Target, elongation factor 1-beta from Thermoplasmata (possibly a single domain of it): MAEIYSVYELFPDGDSADVATIAAAVAKAVPAGVEVKKTEVREHVFGLKKVYAEFLLNADDEMIGSKLEDALSGIEGVGSIECVSSTNV

Starting binder, a 118-residue nanobody: QVQLVESGGGLVQPGGSLRLSCVDSRSIISLYETNWYRQAPGKERELVAALLRNGITGYADSVKGRFTISRDNAKNTVYLQMRDLKPEDTAVYYCNLESRSEYAPNPWGQGTQVTVSS

This is the structural model for those sequences.
Amino acid sequence: MAEIYSVYELFPDGDSADVATIAAAVAKAVPAGVEVKKTEVREHVFGLKKVYAEFLLNADDEMIGSKLEDALSGIEGVGSIECVSSTNV
Amino acid sequence: QVQLVESGGGLVQPGGSLRLSCVDSRSIISLYETNWYRQAPGKERELVAALLRNGITGYADSVKGRFTISRDNAKNTVYLQMRDLKPEDTAVYYCNLESRSEYAPNPWGQGTQVTVSS
Repeated sequence: MAEIYSVYELFPDGDSADVATIAAAVAKAVPAGVEVKKTEVREHVFGLKKVYAEFLLNADDEMIGSKLEDALSGIEGVGSIECVSSTNV
Repeated sequence: QVQLVESGGGLVQPGGSLRLSCVDSRSIISLYETNWYRQAPGKERELVAALLRNGITGYADSVKGRFTISRDNAKNTVYLQMRDLKPEDTAVYYCNLESRSEYAPNPWGQGTQVTVSS
């Protein structure tokens, strides 16, 4: 089994979006083959907040990374996502 | 390689206005958070304005209500509109792209000098 450990940051769609609700939605949103290892609300800059999340991906599915990104982008209130790191484990 | 060039600085009286420009020669400015920083002599560089990829803006308390960051993707340019300038705004101003990946750091440019004095 090939596994990838990925870190993402999720930015809300507006300064009024509920980051705690976004963070809570991450575990329900991930596709099969992805395990959520950590989800946190963190400060970004100037009081703006983001969701920091770590994932373990089953890379036997060569599309697993794009499936994860589509799922995260689809969470209500998410304006953008960024992959911070992605490491084979 | 990303090259950002700052311009628009100058000497201005207190209460005056300037618009700084940050031009991206590689047409990637919309792919990143773009931030303005300033550094006064003998002080650390400080973040004053942020423009997130999704268009949300943030400002340091010292400039909120006086500075406005904006982006013109067609011109590959980010602006910092500065109004009601004060002597404490005197600094070299820099723009930079924020990458969350350690593999793509962007070097600092020369900056543009803003001097507010009577």

The site lay mostly on the target's strands, with a greasy region around Phe11, Val45, Leu48 and the loop residue Phe46, and polar groups from Glu9, His44 and Glu82. The nanobody met it with all three CDR loops and some framework, numbered here sequentially rather than by an antibody scheme. Every structure and effect on binding below was computed, not measured.

## N54V, R100S and S101N

In the binder's CDR2, Asn54 hydrogen-bonded to the backbone of target Pro12 and rested on Gly79. In CDR3, Arg100 formed a salt bridge with target Glu9 and a hydrogen bond with His44, while Ser101 grazed Val84. This mutant was predicted to perform worse than the baseline, at this point the starting design. Its pose was uncertain. Lost polar contacts may have mattered, but no one mutation could be blamed.

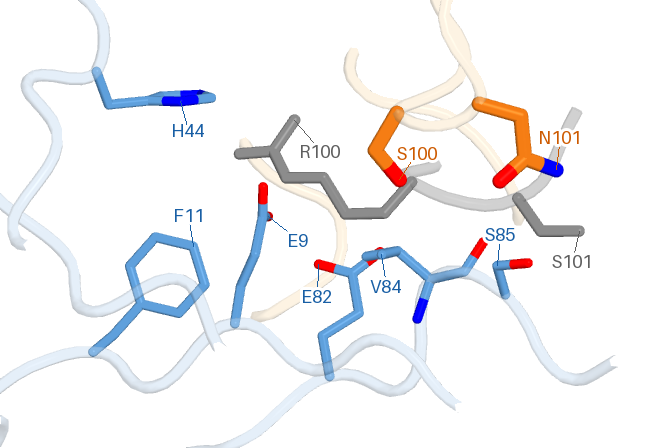
R100S and S101N near target Glu9, His44, Glu82 and Val84, with old side chains gray, new ones orange and target residues blue. Here and below, any dashes link polar atoms that lie close in one sampled model; the text goes by what most predictions agree on, which may be fewer bonds.

## L52Y, N54E and Y59H

Besides Asn54, this changed two CDR2 residues: Leu52, nestled against target Phe11, His44 and Leu48, and Tyr59, which brushed Phe46. The predicted effect was much weaker binding. No reliable complex emerged, perhaps because tyrosine crowded the space leucine had filled, though the other mutations could have contributed.

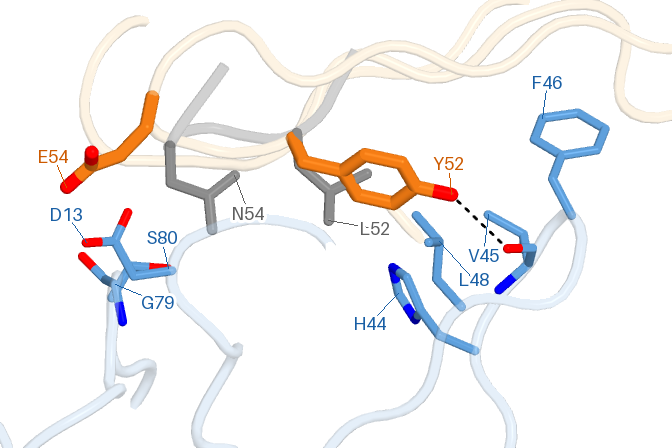
L52Y and N54E with target His44, Leu48 and Gly79.

## I56V

Ile56 in CDR2 lay against target Gly14 and Leu48. With I56V introduced, predicted affinity rose, and this became the baseline. Valine, one carbon smaller, kept the same partners, so the contacts did not explain the gain.

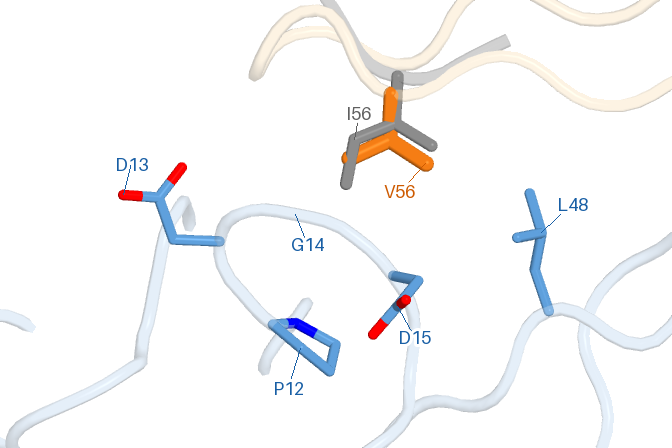
I56V beside target Gly14 and Leu48.

## R100S

In the new baseline, binder Arg100 leaned on target Glu9 and Glu82, hydrogen-bonded to Glu82 through backbone, and sat near the like-charged Lys50. For R100S, binding was expected to be weaker than the baseline's. Serine hydrogen-bonded to Glu82 and touched Val84, but no longer reached Glu9. Relief from Lys50 may not have made up for that loss.

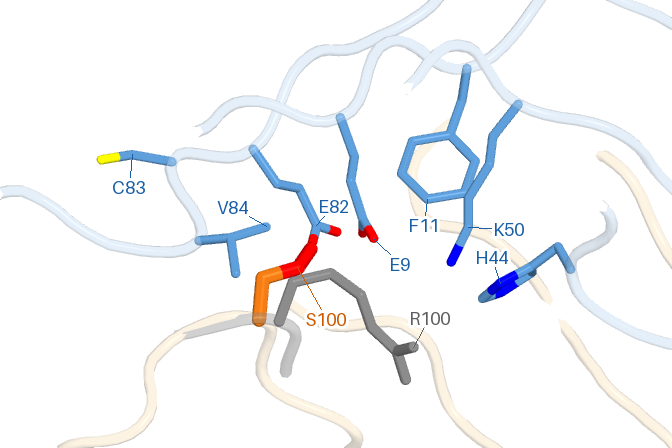
R100S among target Glu9, Lys50, Glu82 and Val84.

## E33Q

Glu33 in CDR1 lay against target His44 and hydrogen-bonded to it. Following E33Q, computed affinity was roughly maintained, and the baseline stayed. Glutamine preserved both interactions, although binder Val56 lost touch with target Gly14. The negative charge seemed dispensable.

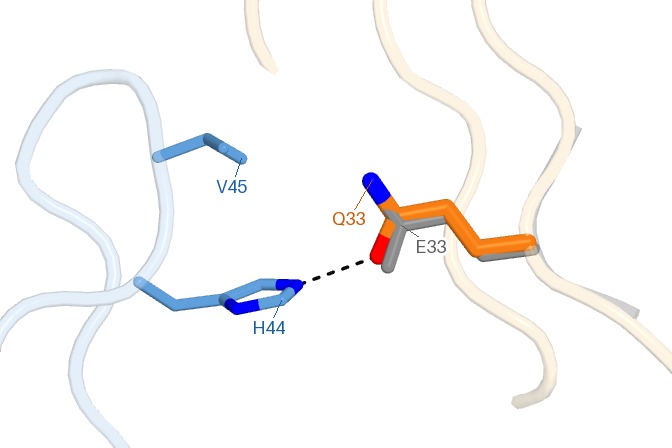
E33Q next to target His44 and Val45.

## S101N

Binder Ser101 only skimmed target Glu82 and Val84. Modeling suggested that the S101N mutant retained about the same affinity, and it was not adopted. Asparagine skimmed Cys83 and Val84 instead, probably too lightly to matter.

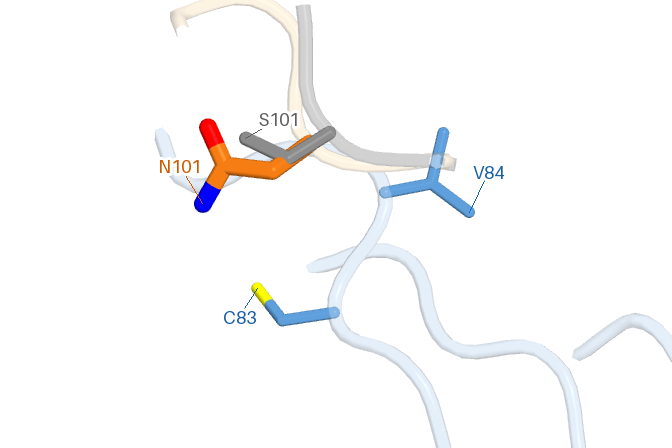
S101N alongside target Cys83 and Val84.

## L52S

This time binder Leu52, with its contacts to target Phe11, His44 and Leu48, changed alone. The serine form was predicted to perform far worse than the baseline. It could not be placed with confidence. A small polar side chain presumably left that largely greasy surface uncovered.

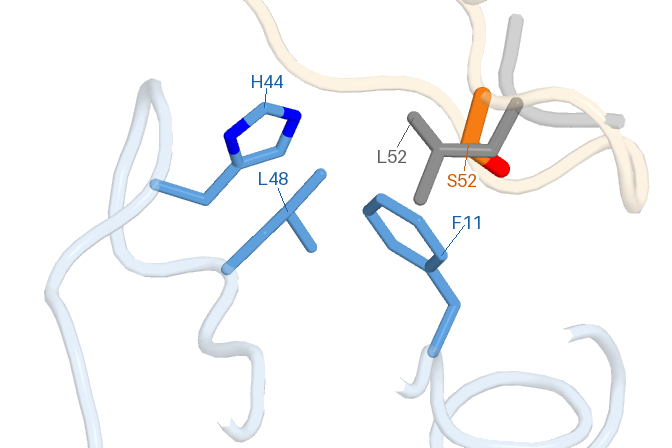
L52S facing target Phe11, His44 and Leu48.

## R53T, Y59T and S101T

Arg53 in CDR2 hydrogen-bonded to the backbone of target Ile81, while binder Tyr59 and Ser101 made only glancing contacts. The computed effect of the three threonines was weaker binding. Thr53 just reached target Ser80, Thr59 still brushed Phe46, and Thr101 had no lasting partner. The missing Ile81 bond was a plausible cause, though not isolated.

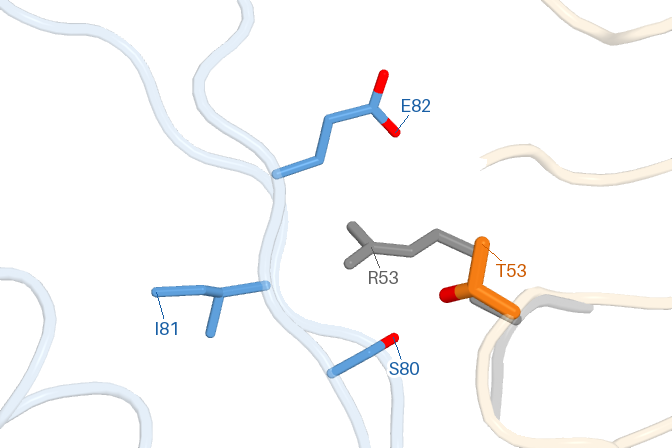
R53T near target Ser80, Ile81 and Glu82.

## E33T

Binder Glu33 still held its hydrogen bond to target His44. With E33T introduced, predicted affinity fell sharply. The model found no convincing pose. Since glutamine had been tolerated, threonine was probably too short to reach the histidine.

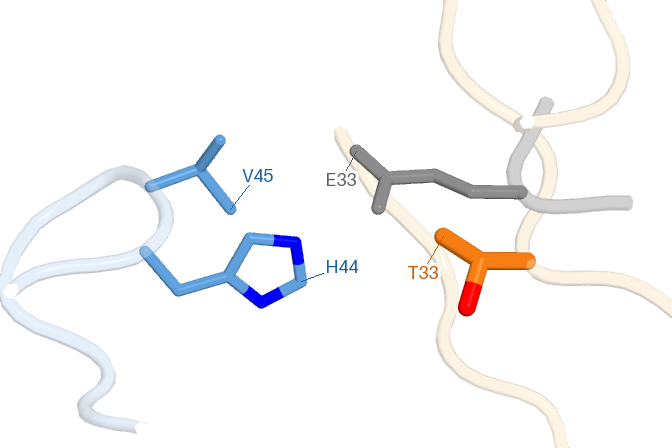
E33T opposite target His44 and Val45.

## L52H, R100N and S101E

These mutations replaced binder Leu52, on the Phe11 and Leu48 patch, along with Arg100 and Ser101, both near target Glu82. For this mutant, binding was expected to be much weaker than the baseline's. Its placement was unresolved. Losing leucine might have been enough, though a new glutamate near the target's acidic residues could also have hurt.

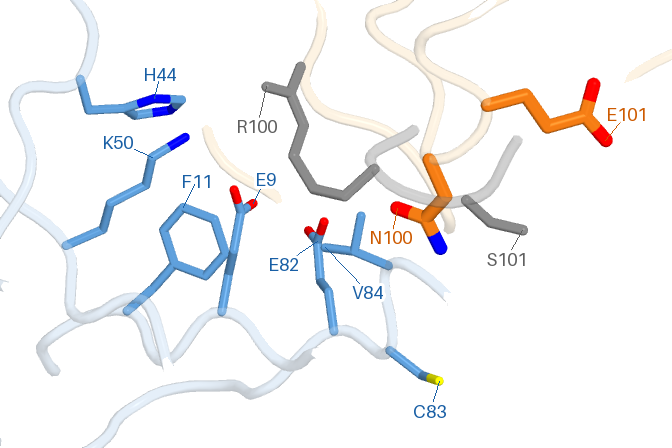
R100N and S101E with target Glu9, Glu82 and Val84.

## R53H

Here binder Arg53, hydrogen-bonded to the backbone of target Ile81, changed alone. Following R53H, computed affinity dropped steeply. No trustworthy pose was available. Like threonine, histidine lacks arginine's reach and dependable positive charge, which could matter beside target Glu82.

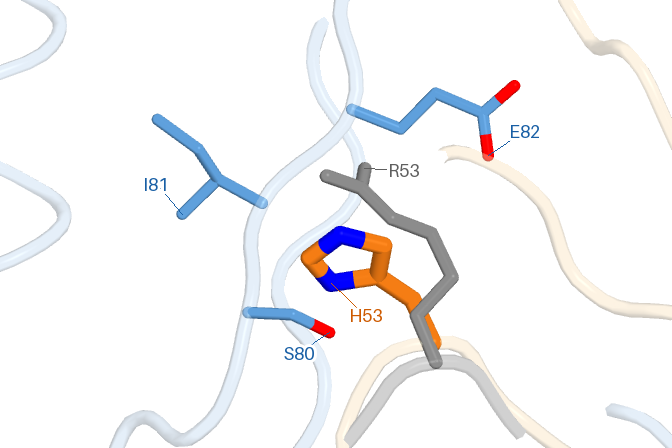
R53H by target Ser80, Ile81 and Glu82.

## G58S

Gly58 in CDR2 lightly touched target Phe46 and Leu48. Modeling suggested that G58S cost the binder a great deal of affinity. The complex became uncertain, and such faint contacts hardly explained why. There may have been no room for a side chain, or the backbone may have needed glycine's flexibility.

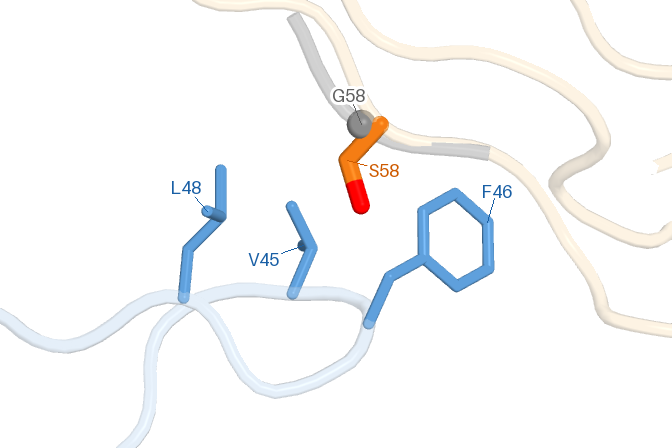
G58S close to target Val45, Phe46 and Leu48.

## N54S, R100S and S101N

Binder Asn54 contacted target Pro12 and Gly79, Arg100 lay on Glu9 and Glu82, and Ser101 was at the fringe. This mutant was predicted to outperform the baseline, and all three mutations were carried forward.

Ser54 kept Gly79 but gave up the Pro12 bond, and binder Leu52 slipped off Phe11. Asn101 remained peripheral. Ser100 now hydrogen-bonded to both Glu9 and Glu82, a possible source of the gain. Alone, R100S had hurt and S101N had been neutral, so context evidently mattered. N54S was never tested singly, and the first mutant differed at both 54 and 56, so credit stayed with the combination.

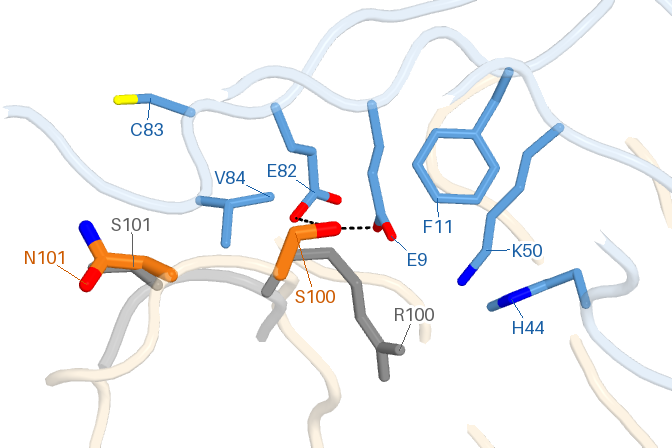
R100S and S101N amid target Glu9, Glu82, Cys83 and Val84.

## A50L, S54T and E102W

In CDR2, Ala50 sat on target Phe46 and Ser54 on Gly79. In CDR3, Glu102 made a backbone-to-backbone hydrogen bond with target Val84. The predicted effect of these mutations was far weaker binding.

Leu50 touched Val45 as well as Phe46, and Thr54 stayed on Gly79, but Trp102 had no stable contact. Binder Leu52 also lost His44, and Ser100 lost a hydrogen bond to Glu82. The added bulk may have shifted the binder, though which mutation was responsible was unclear.

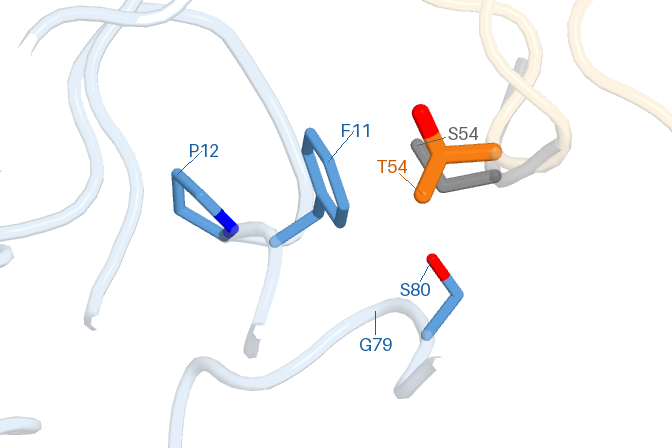
S54T near target Pro12, Gly79 and Ser80.

## L52F

Binder Leu52 now rested on target His44 and Leu48. With L52F introduced, predicted affinity plunged. Again there was no dependable pose. Every mutant replacing this leucine had fared badly, whether with Ser, His, Tyr or Phe, suggesting that shape mattered as well as hydrophobicity.

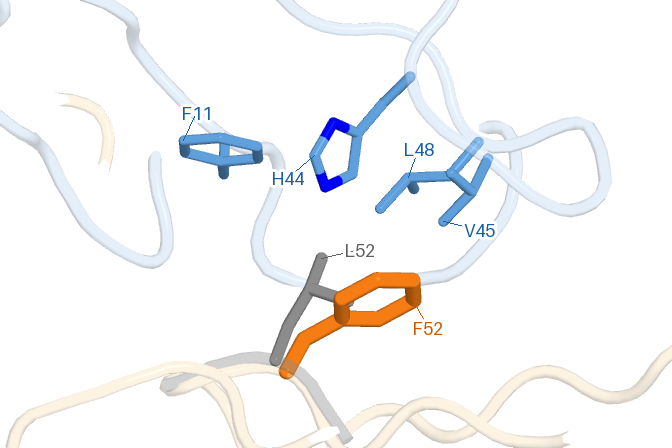
L52F against target Phe11, His44 and Leu48.

## E98Y

Glu98 in CDR3 had no persistent contact with the target. The E98Y mutant was expected to bind more strongly, and it became the baseline. Tyrosine only grazed target His44, but other contacts shifted. Binder Leu52 regained Phe11 and Asn101 hydrogen-bonded to the backbone of Cys83, while Ser100 let go of Glu82. The benefit may have been indirect, through a resettled loop or one less negative charge facing an acidic target.

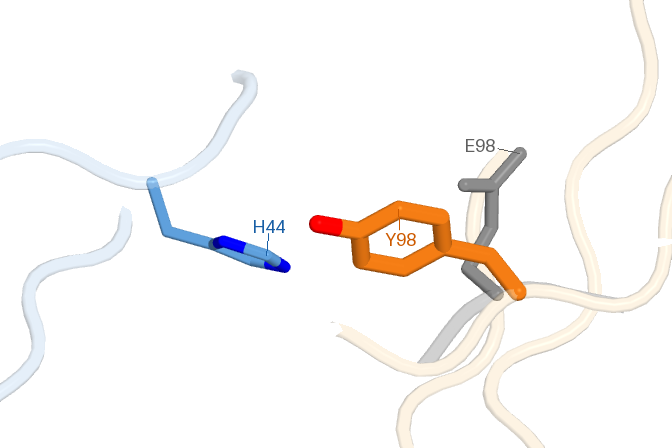
E98Y beside target His44.

## The resulting design

The best design overall combined N54S, I56V, E98Y, R100S and S101N: QVQLVESGGGLVQPGGSLRLSCVDSRSIISLYETNWYRQAPGKERELVAALLRSGVTGYADSVKGRFTISRDNAKNTVYLQMRDLKPEDTAVYYCNLYSSNEYAPNPWGQGTQVTVSS

It was predicted to bind far better than the start, with a confidently modeled interface.

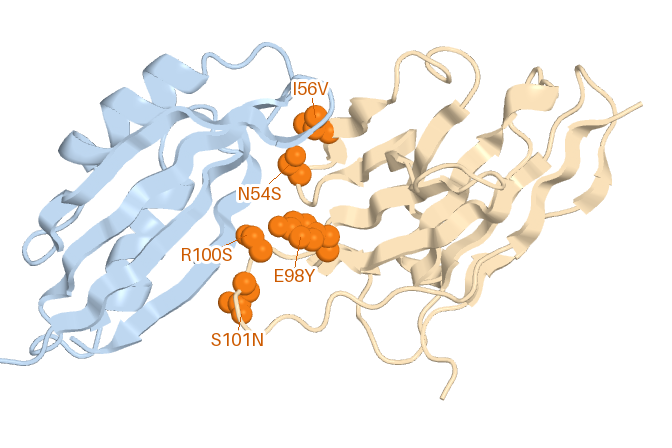
The final complex, with the target pale blue, the binder pale orange and side chains that differ from the start as orange spheres.

## What this target wants

On the greasy side, the predictions favored a close aliphatic fit: binder Leu52 against target Phe11, His44 and Leu48, and Val56 against Leu48. Binder Leu47, Ala50 and Ala60 covered Phe46, with Gly58 nearby. Target His44 suited a long hydrogen-bonding partner at binder position 33, either Glu or Gln, and Arg53 supplied a bond to the Ile81 backbone and a salt bridge to Glu82.

Along the polar side, they favored small hydrogen-bonding residues in CDR3. Binder Ser99 bonded to target Glu82, Ser100 to Glu9, Asn101 to Glu82 and Cys83, and the Glu102 backbone to Val84. Ser100 and Asn101 paid off only in a combination that included Ser54, and tyrosine was preferred to glutamate at 98.

The predictions argued against aromatic or small polar residues at 52, shorter side chains at 33 or 53, serine in place of Gly58, and adding bulk at 50, 54 and 102 together.